A tyrosine in one loop of the target, a DUF402 domain-containing protein from Actinomycetota, touched all three complementarity-determining regions (CDRs) of the starting nanobody. All structures and effects described here were obtained by computation, not by experiment.

Target sequence: MASETVRVVYTKYDGSAHRDYPARRLNEDDLGIWVGVTRGTTSVYHGQPSVEQIPFVLLIPHRAWWTGMFNPPPRTSEVYCDITTPARWEGDTVHIIDLDLDVSRRRDSGLIELRDEDEFEDHRVRFGYPDELVTEARAASRRLLVALGDGTEPFASAYREWLSTVAG

Starting binder sequence: QVQLQESGGGLVQPGGSLRLSCAASGSVSSINRRGWYRQAPGKQREQVATILKNGLTFYADSVKGRFTISRDNAKNTVYLQMNSLKPEDTAVYYCNALQPLGGSGSTESWGQGTQVTVSS

Structure prediction before any mutation:
Amino acid sequence: MASETVRVVYTKYDGSAHRDYPARRLNEDDLGIWVGVTRGTTSVYHGQPSVEQIPFVLLIPHRAWWTGMFNPPPRTSEVYCDITTPARWEGDTVHIIDLDLDVSRRRDSGLIELRDEDEFEDHRVRFGYPDELVTEARAASRRLLVALGDGTEPFASAYREWLSTVAG
Amino acid sequence: QVQLQESGGGLVQPGGSLRLSCAASGSVSSINRRGWYRQAPGKQREQVATILKNGLTFYADSVKGRFTISRDNAKNTVYLQMNSLKPEDTAVYYCNALQPLGGSGSTESWGQGTQVTVSS
């Protein structure tokens, strides 16, 4: 399990490229599949390649409308969750539609923020987001605003096991 | 450029069924969202059903449980199966596709529309 490579692909709702990178499969549990990205990994953001200087772990839930990125120092966002459609696997590639909203927790303060509401509203109109999708996206963001700070796992501590495997 | 061609509309009695088809041609590989909209006389156009490239589907509350969107990728065609039709389903039905353009934009393509009339 630990050496298996997967490809993580995010697109925007209209199909335009957002993020694309290889990752190592770390574990699977009731929540989802944990993958790790090590220092030196080449990732692509909006078609522009860059080399990851800081490793991270991503939780890809089986059914939820978010993905969770967990970061070591010096990254200021300790936890960074994108609001997404539920992930869809095709072999070793996971396809995720980014829905603009994100919820993060700052390492230094514990501050939890919902971001990019203006982008979400713009895309809701321009791309014609279905009402059901809008409802799910907003519900997921509200749940995360609470869960990142109230002791809910994996956000409290359980992620640290997986983070230590890629940071070291 | 994508071209969309609807078919399958017509006159049907309440409680009946129709199946609409929308064939796509041209630059079809980049289409991310296909969907059906409808517009009744004097009404705003409304989204009826959506299917995403990854297979997720969404429906308007007014048609949920009665209409089903599906696709045949080999034929680049999406379908709308309409069951238990009601007079209030009477409208022109349009198929639609959303795809990214090069750069930062995106584009919608629309079919010509097909009339569905539900009446005794």

Residues were numbered sequentially along each chain, without an antibody numbering scheme. Besides that tyrosine, Y13, the site included the target's T85–R88 stretch and its F127–L133 segment. Each mutant was made from the best design so far, called the reference, and compared with it. The starting binder was the first reference.

## Mutant 1: F58L, P100N, S106T

Binder F58, in CDR2, lay against target W65, P130, E132 and L133, while CDR3 residues P100 and S106 touched target S16 and D14, respectively. In this binder, the three mutations sharply reduced predicted binding. No reliable complex was obtained. Leucine may have covered the largely nonpolar patch less well than an aromatic ring, but its effect was not isolated.

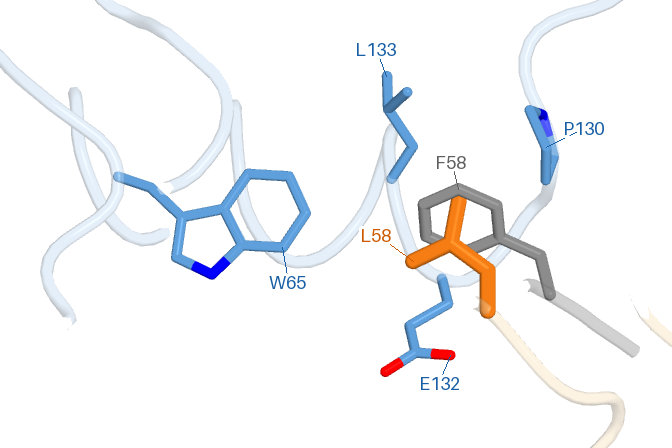
F58L is shown with target W65, P130, E132 and L133, with the old side chain gray, the new one orange and target residues blue. Only one of the repeated predictions is pictured each time, with dashes for its possible hydrogen bonds; some don't hold up in repeat predictions, and the text doesn't count them.

## Mutant 2: R33K

In CDR1, R33 contacted target Y13 and hydrogen-bonded to the backbone of target F127. R33K was notable because it alone severely impaired predicted binding, leaving the binding geometry uncertain. Lysine keeps the charge but is shorter and has fewer hydrogen-bond donors, so the starting interface may have relied on that backbone bond.

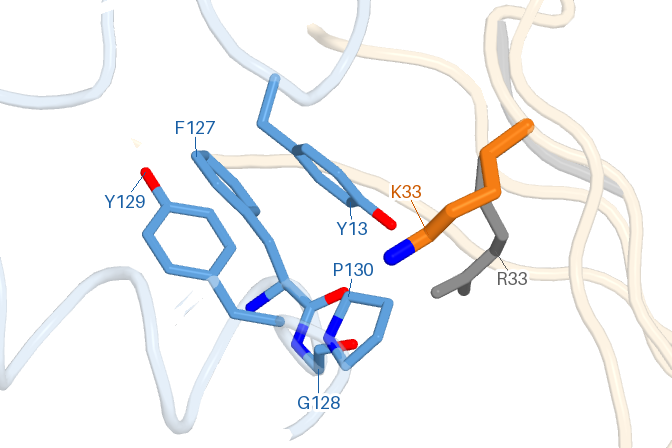
R33K is overlaid on the reference pose near target Y13 and F127–P130.

## Mutant 3: R33K, L52V, L56Y, F58Y

R33K was combined with mutations at three CDR2 residues: L52, which touched target Y13; L56, which touched target T85 and R88; and F58, on the patch around target P130. The binder bearing all four was predicted to bind far worse than the reference and could not be placed reliably. R33K alone had done the same, so little could be inferred about the others.

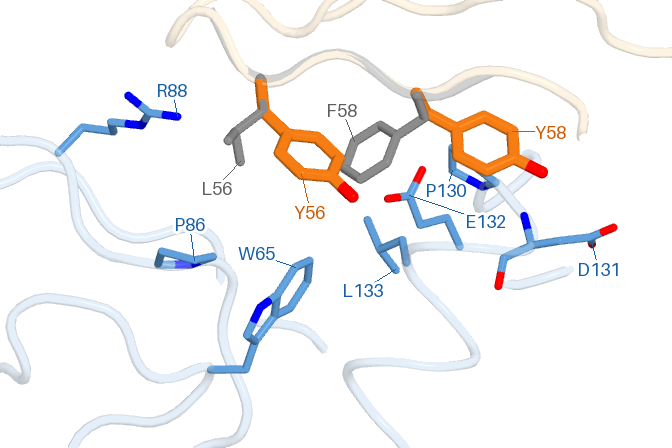
F58Y and L56Y are overlaid on the reference pose near target W65, P86, R88 and P130–L133.

## Mutant 4: L52F, K53F, P100T

Binder L52 rested on target Y13, its neighbor K53 had no stable contact, and P100 met target S16. These mutations greatly weakened predicted binding, and no dependable pose emerged. Two adjacent rings may have crowded CDR2, or losing proline may have loosened CDR3.

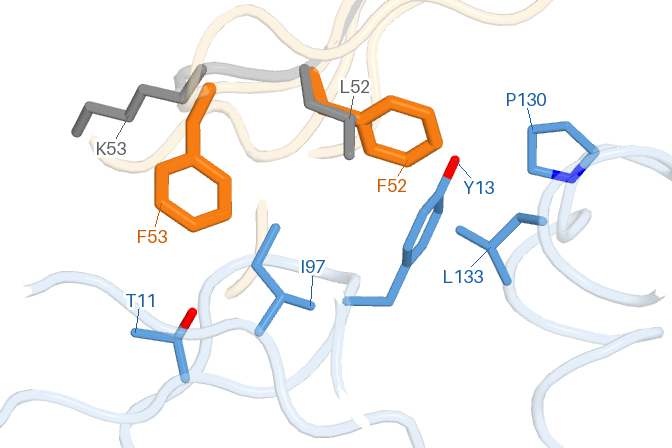
L52F and K53F are overlaid on the reference pose near target T11, Y13, I97, P130 and L133.

## Mutant 5: T50M, L56I, P100S, G105L

In CDR2, T50 touched target P130 and L56 touched target T85 and R88. In CDR3, P100 met target S16 and G105 grazed target D14. The combination strongly impaired predicted binding and gave no credible complex. Replacing both a proline and a glycine could have reshaped CDR3, although the CDR2 mutations were equally possible causes.

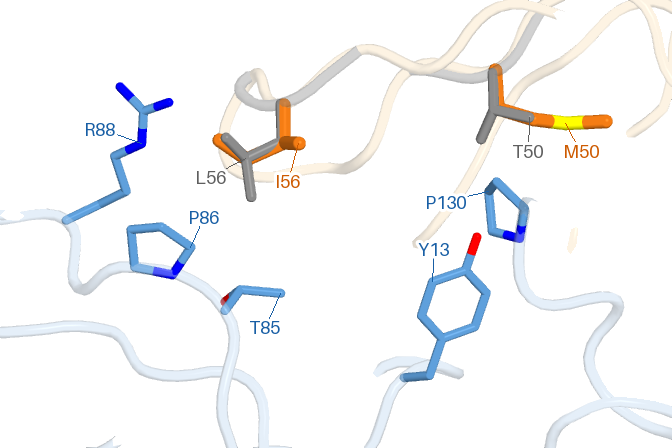
L56I and T50M are overlaid on the reference pose near target Y13, T85, P86, R88 and P130.

## Mutant 6: N54E, F58I, G105R

CDR2 residue N54 touched target R88, F58 covered the patch around target P130, and G105 lay at the edge of target D14. The binder bearing these mutations was expected to bind much worse than the reference, and its position was unresolved. Charges complementary to target R88 and D14 were therefore not enough, possibly because the ring at binder position 58 was lost again.

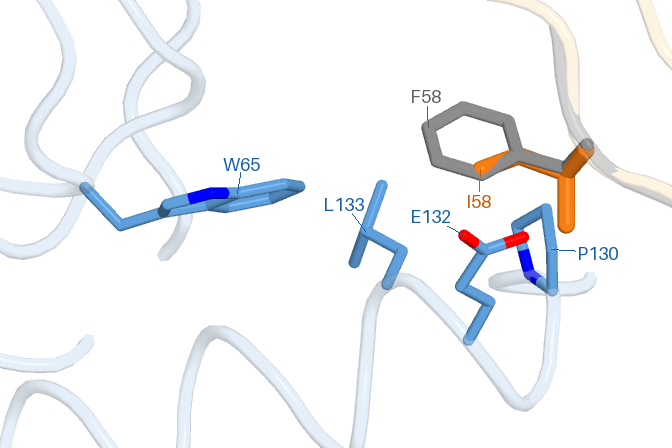
F58I is overlaid on the reference pose near target W65, P130, E132 and L133.

## Mutant 7: S30G, N54F, L56Y

S30, in CDR1, made no lasting contact. Binder N54 and L56 both touched target R88, and L56 also reached target T85. In this binder, the three mutations boosted predicted binding, and the mutant became the reference.

G30 remained out of contact, whereas F54 spread across target strand residues R88, E90 and H95. Y56 contacted target T85, P86, R88 and I97 and hydrogen-bonded to T85 and the P86 backbone. The rings probably covered this surface more fully, with tyrosine adding polar anchoring.

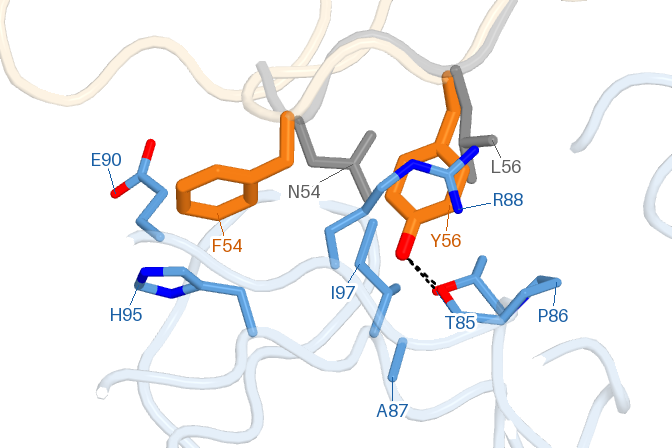
L56Y and N54F are shown with target T85–R88, E90, H95 and I97.

## Mutant 8: F54N

This reversion removed the binder ring lying over target R88, E90 and H95. It severely impaired predicted binding, and no reliable pose remained. G30 and Y56 thus could not sustain the gain without F54. An aromatic face can pair with arginine and histidine side chains, which a small amide probably did less well.

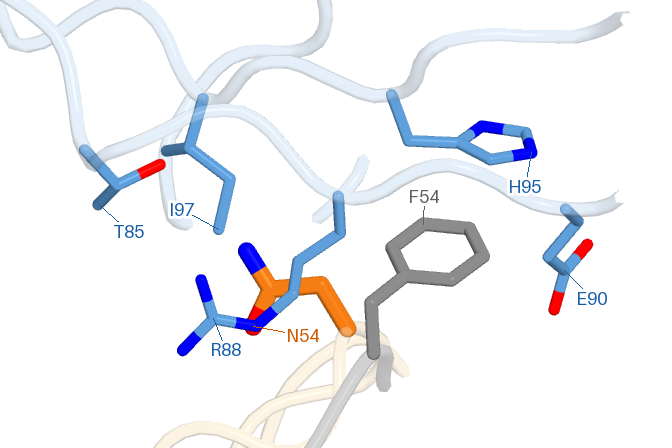
F54N is overlaid on the reference pose near target T85, R88, E90, H95 and I97.

## Mutant 9: R33F, F54Q, Y56V, Q99H

Binder R33 linked target Y13 and F127, F54 and Y56 covered the surface around target R88, and CDR3 residue Q99 brushed target D14. The binder bearing the four mutations was predicted to bind far worse than the reference.

Q54 touched target R88 and I97, but F33, V56 and H99 made no persistent contacts. Binder R34 took over the interactions of R33, while framework residue Q47 lost its hydrogen bond to the target G128 backbone. The interface appeared to have shifted without making up for the two lost rings.

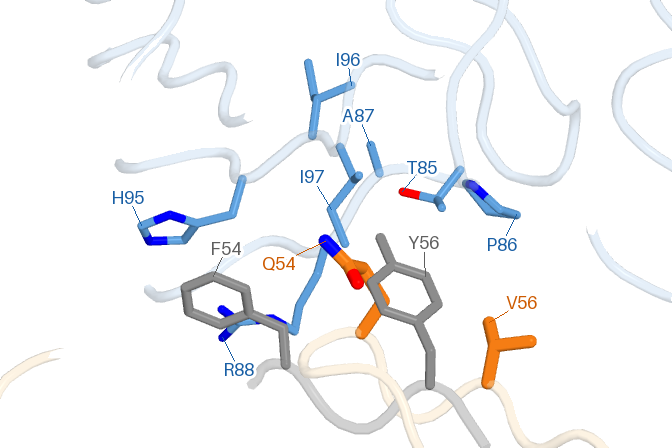
F54Q and Y56V are shown with target T85–R88 and H95–I97.

## Mutant 10: R33K

Binder R33 still touched target Y13 and bonded to the target F127 backbone, but now in a design carrying G30, F54 and Y56. Here R33K improved predicted binding and was carried forward.

K33 kept the Y13 contact and lost the hydrogen bond, so the contacts did not explain the gain. The contrast with mutant 2 suggested that the more extensive CDR2 interface had made that bond dispensable.

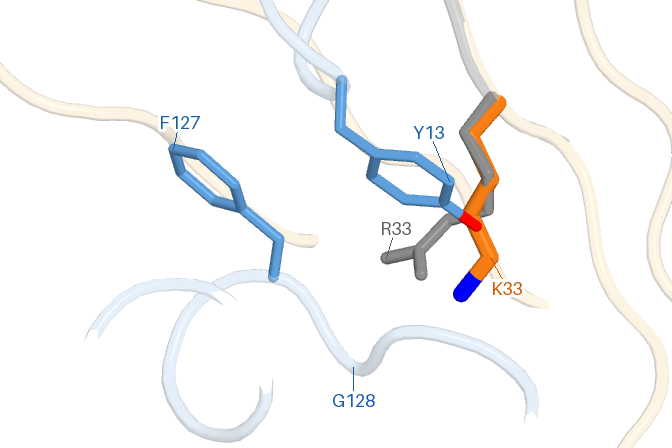
R33K is shown with target Y13, F127 and G128.

## Mutant 11: Y56E, L98G, S106D

Binder Y56 was bonded to target T85 and P86. In CDR3, L98 contacted target Y13, D14 and F127, and S106 by now hydrogen-bonded to D14. The mutations together greatly impaired predicted binding, with no trustworthy pose. They removed two large contact side chains and introduced a negative charge that could have repelled target D14.

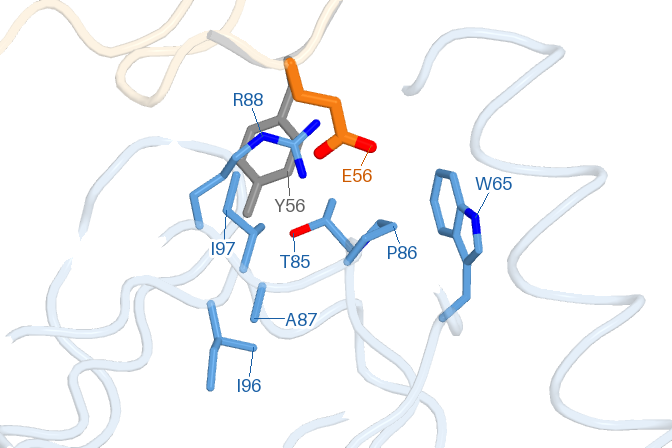
Y56E is overlaid on the reference pose near target W65, T85–R88, I96 and I97.

## Mutant 12: Y56T, L98Q, S106L

The same binder positions were mutated: Y56 beside target T85 and P86, L98 against target Y13 and F127, and S106 at target D14. This binder was expected to bind much worse than the reference and had no well-defined placement. Threonine probably lacked tyrosine's reach, glutamine was more polar than the leucine it replaced, and L106 offered no side-chain hydrogen bond. These effects could not be separated.

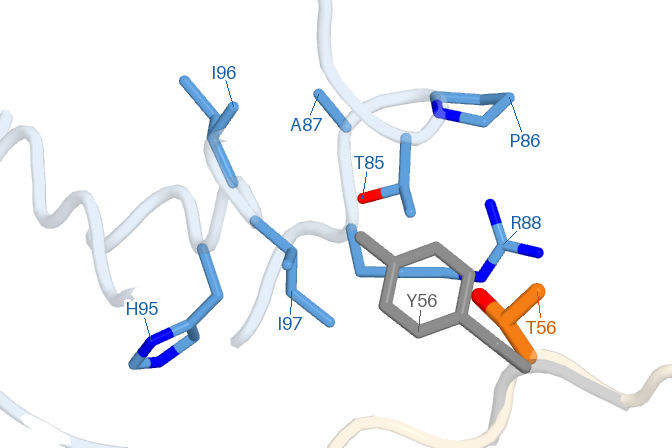
Y56T is overlaid on the reference pose near target T85–R88 and H95–I97.

## Mutant 13: F54L, Y56F, F58S

Binder F54 and Y56 flanked target R88, and F58 lay against target W65, P130, E132 and L133. In this binder, mutating all three sharply reduced predicted binding, and the complex could not be modelled reliably. The loss of two rings and the tyrosine hydroxyl plausibly weakened both surfaces held by CDR2.

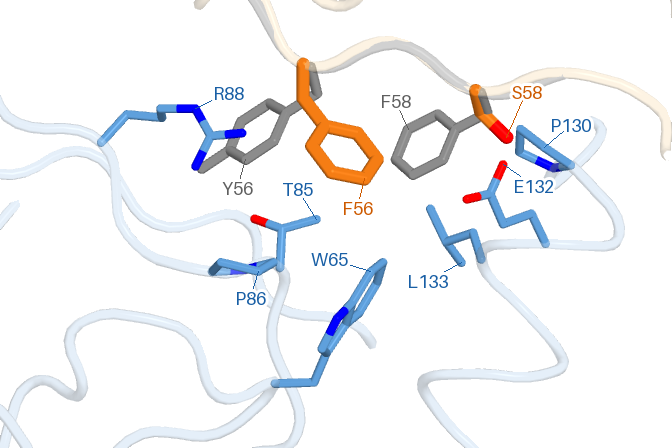
Y56F and F58S are overlaid on the reference pose near target W65, T85, P86, R88, P130, E132 and L133.

## Mutant 14: T50I, G55E, T57H, E108N

Binder T50 touched target P130, whereas G55 and T57 in CDR2 and E108 in CDR3 had no regular contacts. The set improved predicted binding and became the reference.

I50 stayed against target P130, E55 and N108 lightly touched target R88 and R126, respectively, and H57 made no stable contact. Binder K33 gained a hydrogen bond to the target F127 backbone and L52 reached target I97, although contacts from binder N32 to target D14, F54 to E90 and Y59 to E132 were lost. Isoleucine may have suited the nonpolar proline ring, and E55 the positive R88, but no mutation could be credited individually.

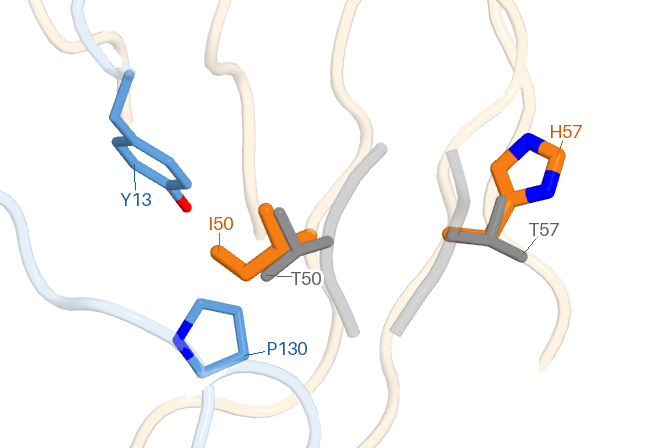
T50I and T57H are shown with target Y13 and P130.

## Mutant 15: F54N, E55G, Y56L

These mutations restored the starting residues where binder F54 touched target R88 and H95, E55 grazed R88, and Y56 bonded to target T85 and P86. The resulting binder was predicted to bind far worse than the reference.

N54 touched target R88 and hydrogen-bonded to T85, G55 made no contact, and L56 reached only T85. Binder K33 lost its bond to target F127, and binder R71 came close to the like-charged target R88. Reduced aromatic coverage and charge repulsion probably both contributed.

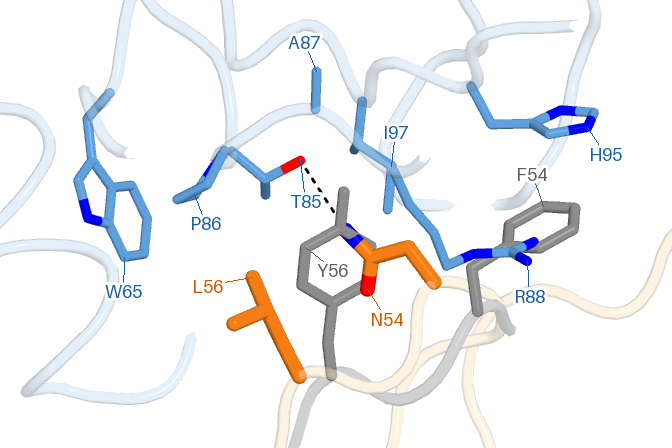
Y56L and F54N are shown with target W65, T85–R88, H95 and I97.

## Final design and target preferences

Mutant 14 was the best design overall, carrying S30G, R33K, T50I, N54F, G55E, L56Y, T57H and E108N. Its interface was modelled with confidence, and its predicted binding far exceeded that of the starting binder.

Final binder sequence: QVQLQESGGGLVQPGGSLRLSCAASGSVSGINKRGWYRQAPGKQREQVAIILKFEYHFYADSVKGRFTISRDNAKNTVYLQMNSLKPEDTAVYYCNALQPLGGSGSTNSWGQGTQVTVSS

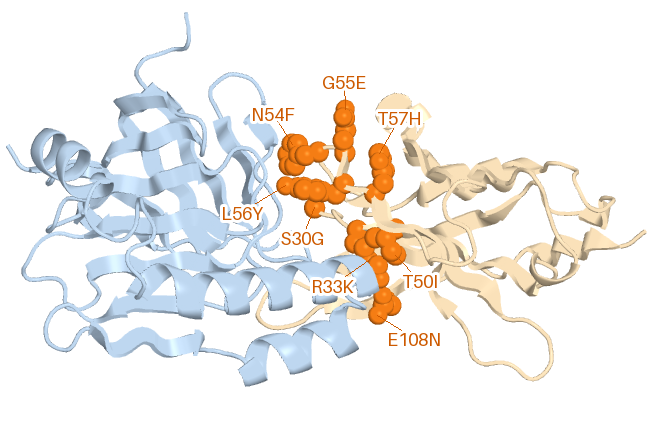
The final complex is shown with the target pale blue, the binder pale orange and side chains that differ from the start as orange spheres.

The predictions favored an aromatic CDR2: F54 over target R88 and H95, Y56 bonded to target T85 and P86, and F58 on the patch around target W65, P130 and L133. Only the need for F54 was tested singly. Nonpolar I50 and L52 covered target P130, Y13 and I97, and L98 lay against target Y13 and F127.

Polar contacts completed the modelled interface. Binder S106 hydrogen-bonded to target D14, Q47 bonded to the target G128 backbone, and framework residue K64 formed a salt bridge with target E132. Position 33 suited a long, positive side chain beside target Y13 and F127, with lysine favored only after the mutations that brought in F54 and Y56.

The predictions argued against small or polar residues at binder position 54. Less directly, because the mutations came in groups, they also disfavored replacing Y56, F58 or L98, or placing a like charge beside target D14 or R88.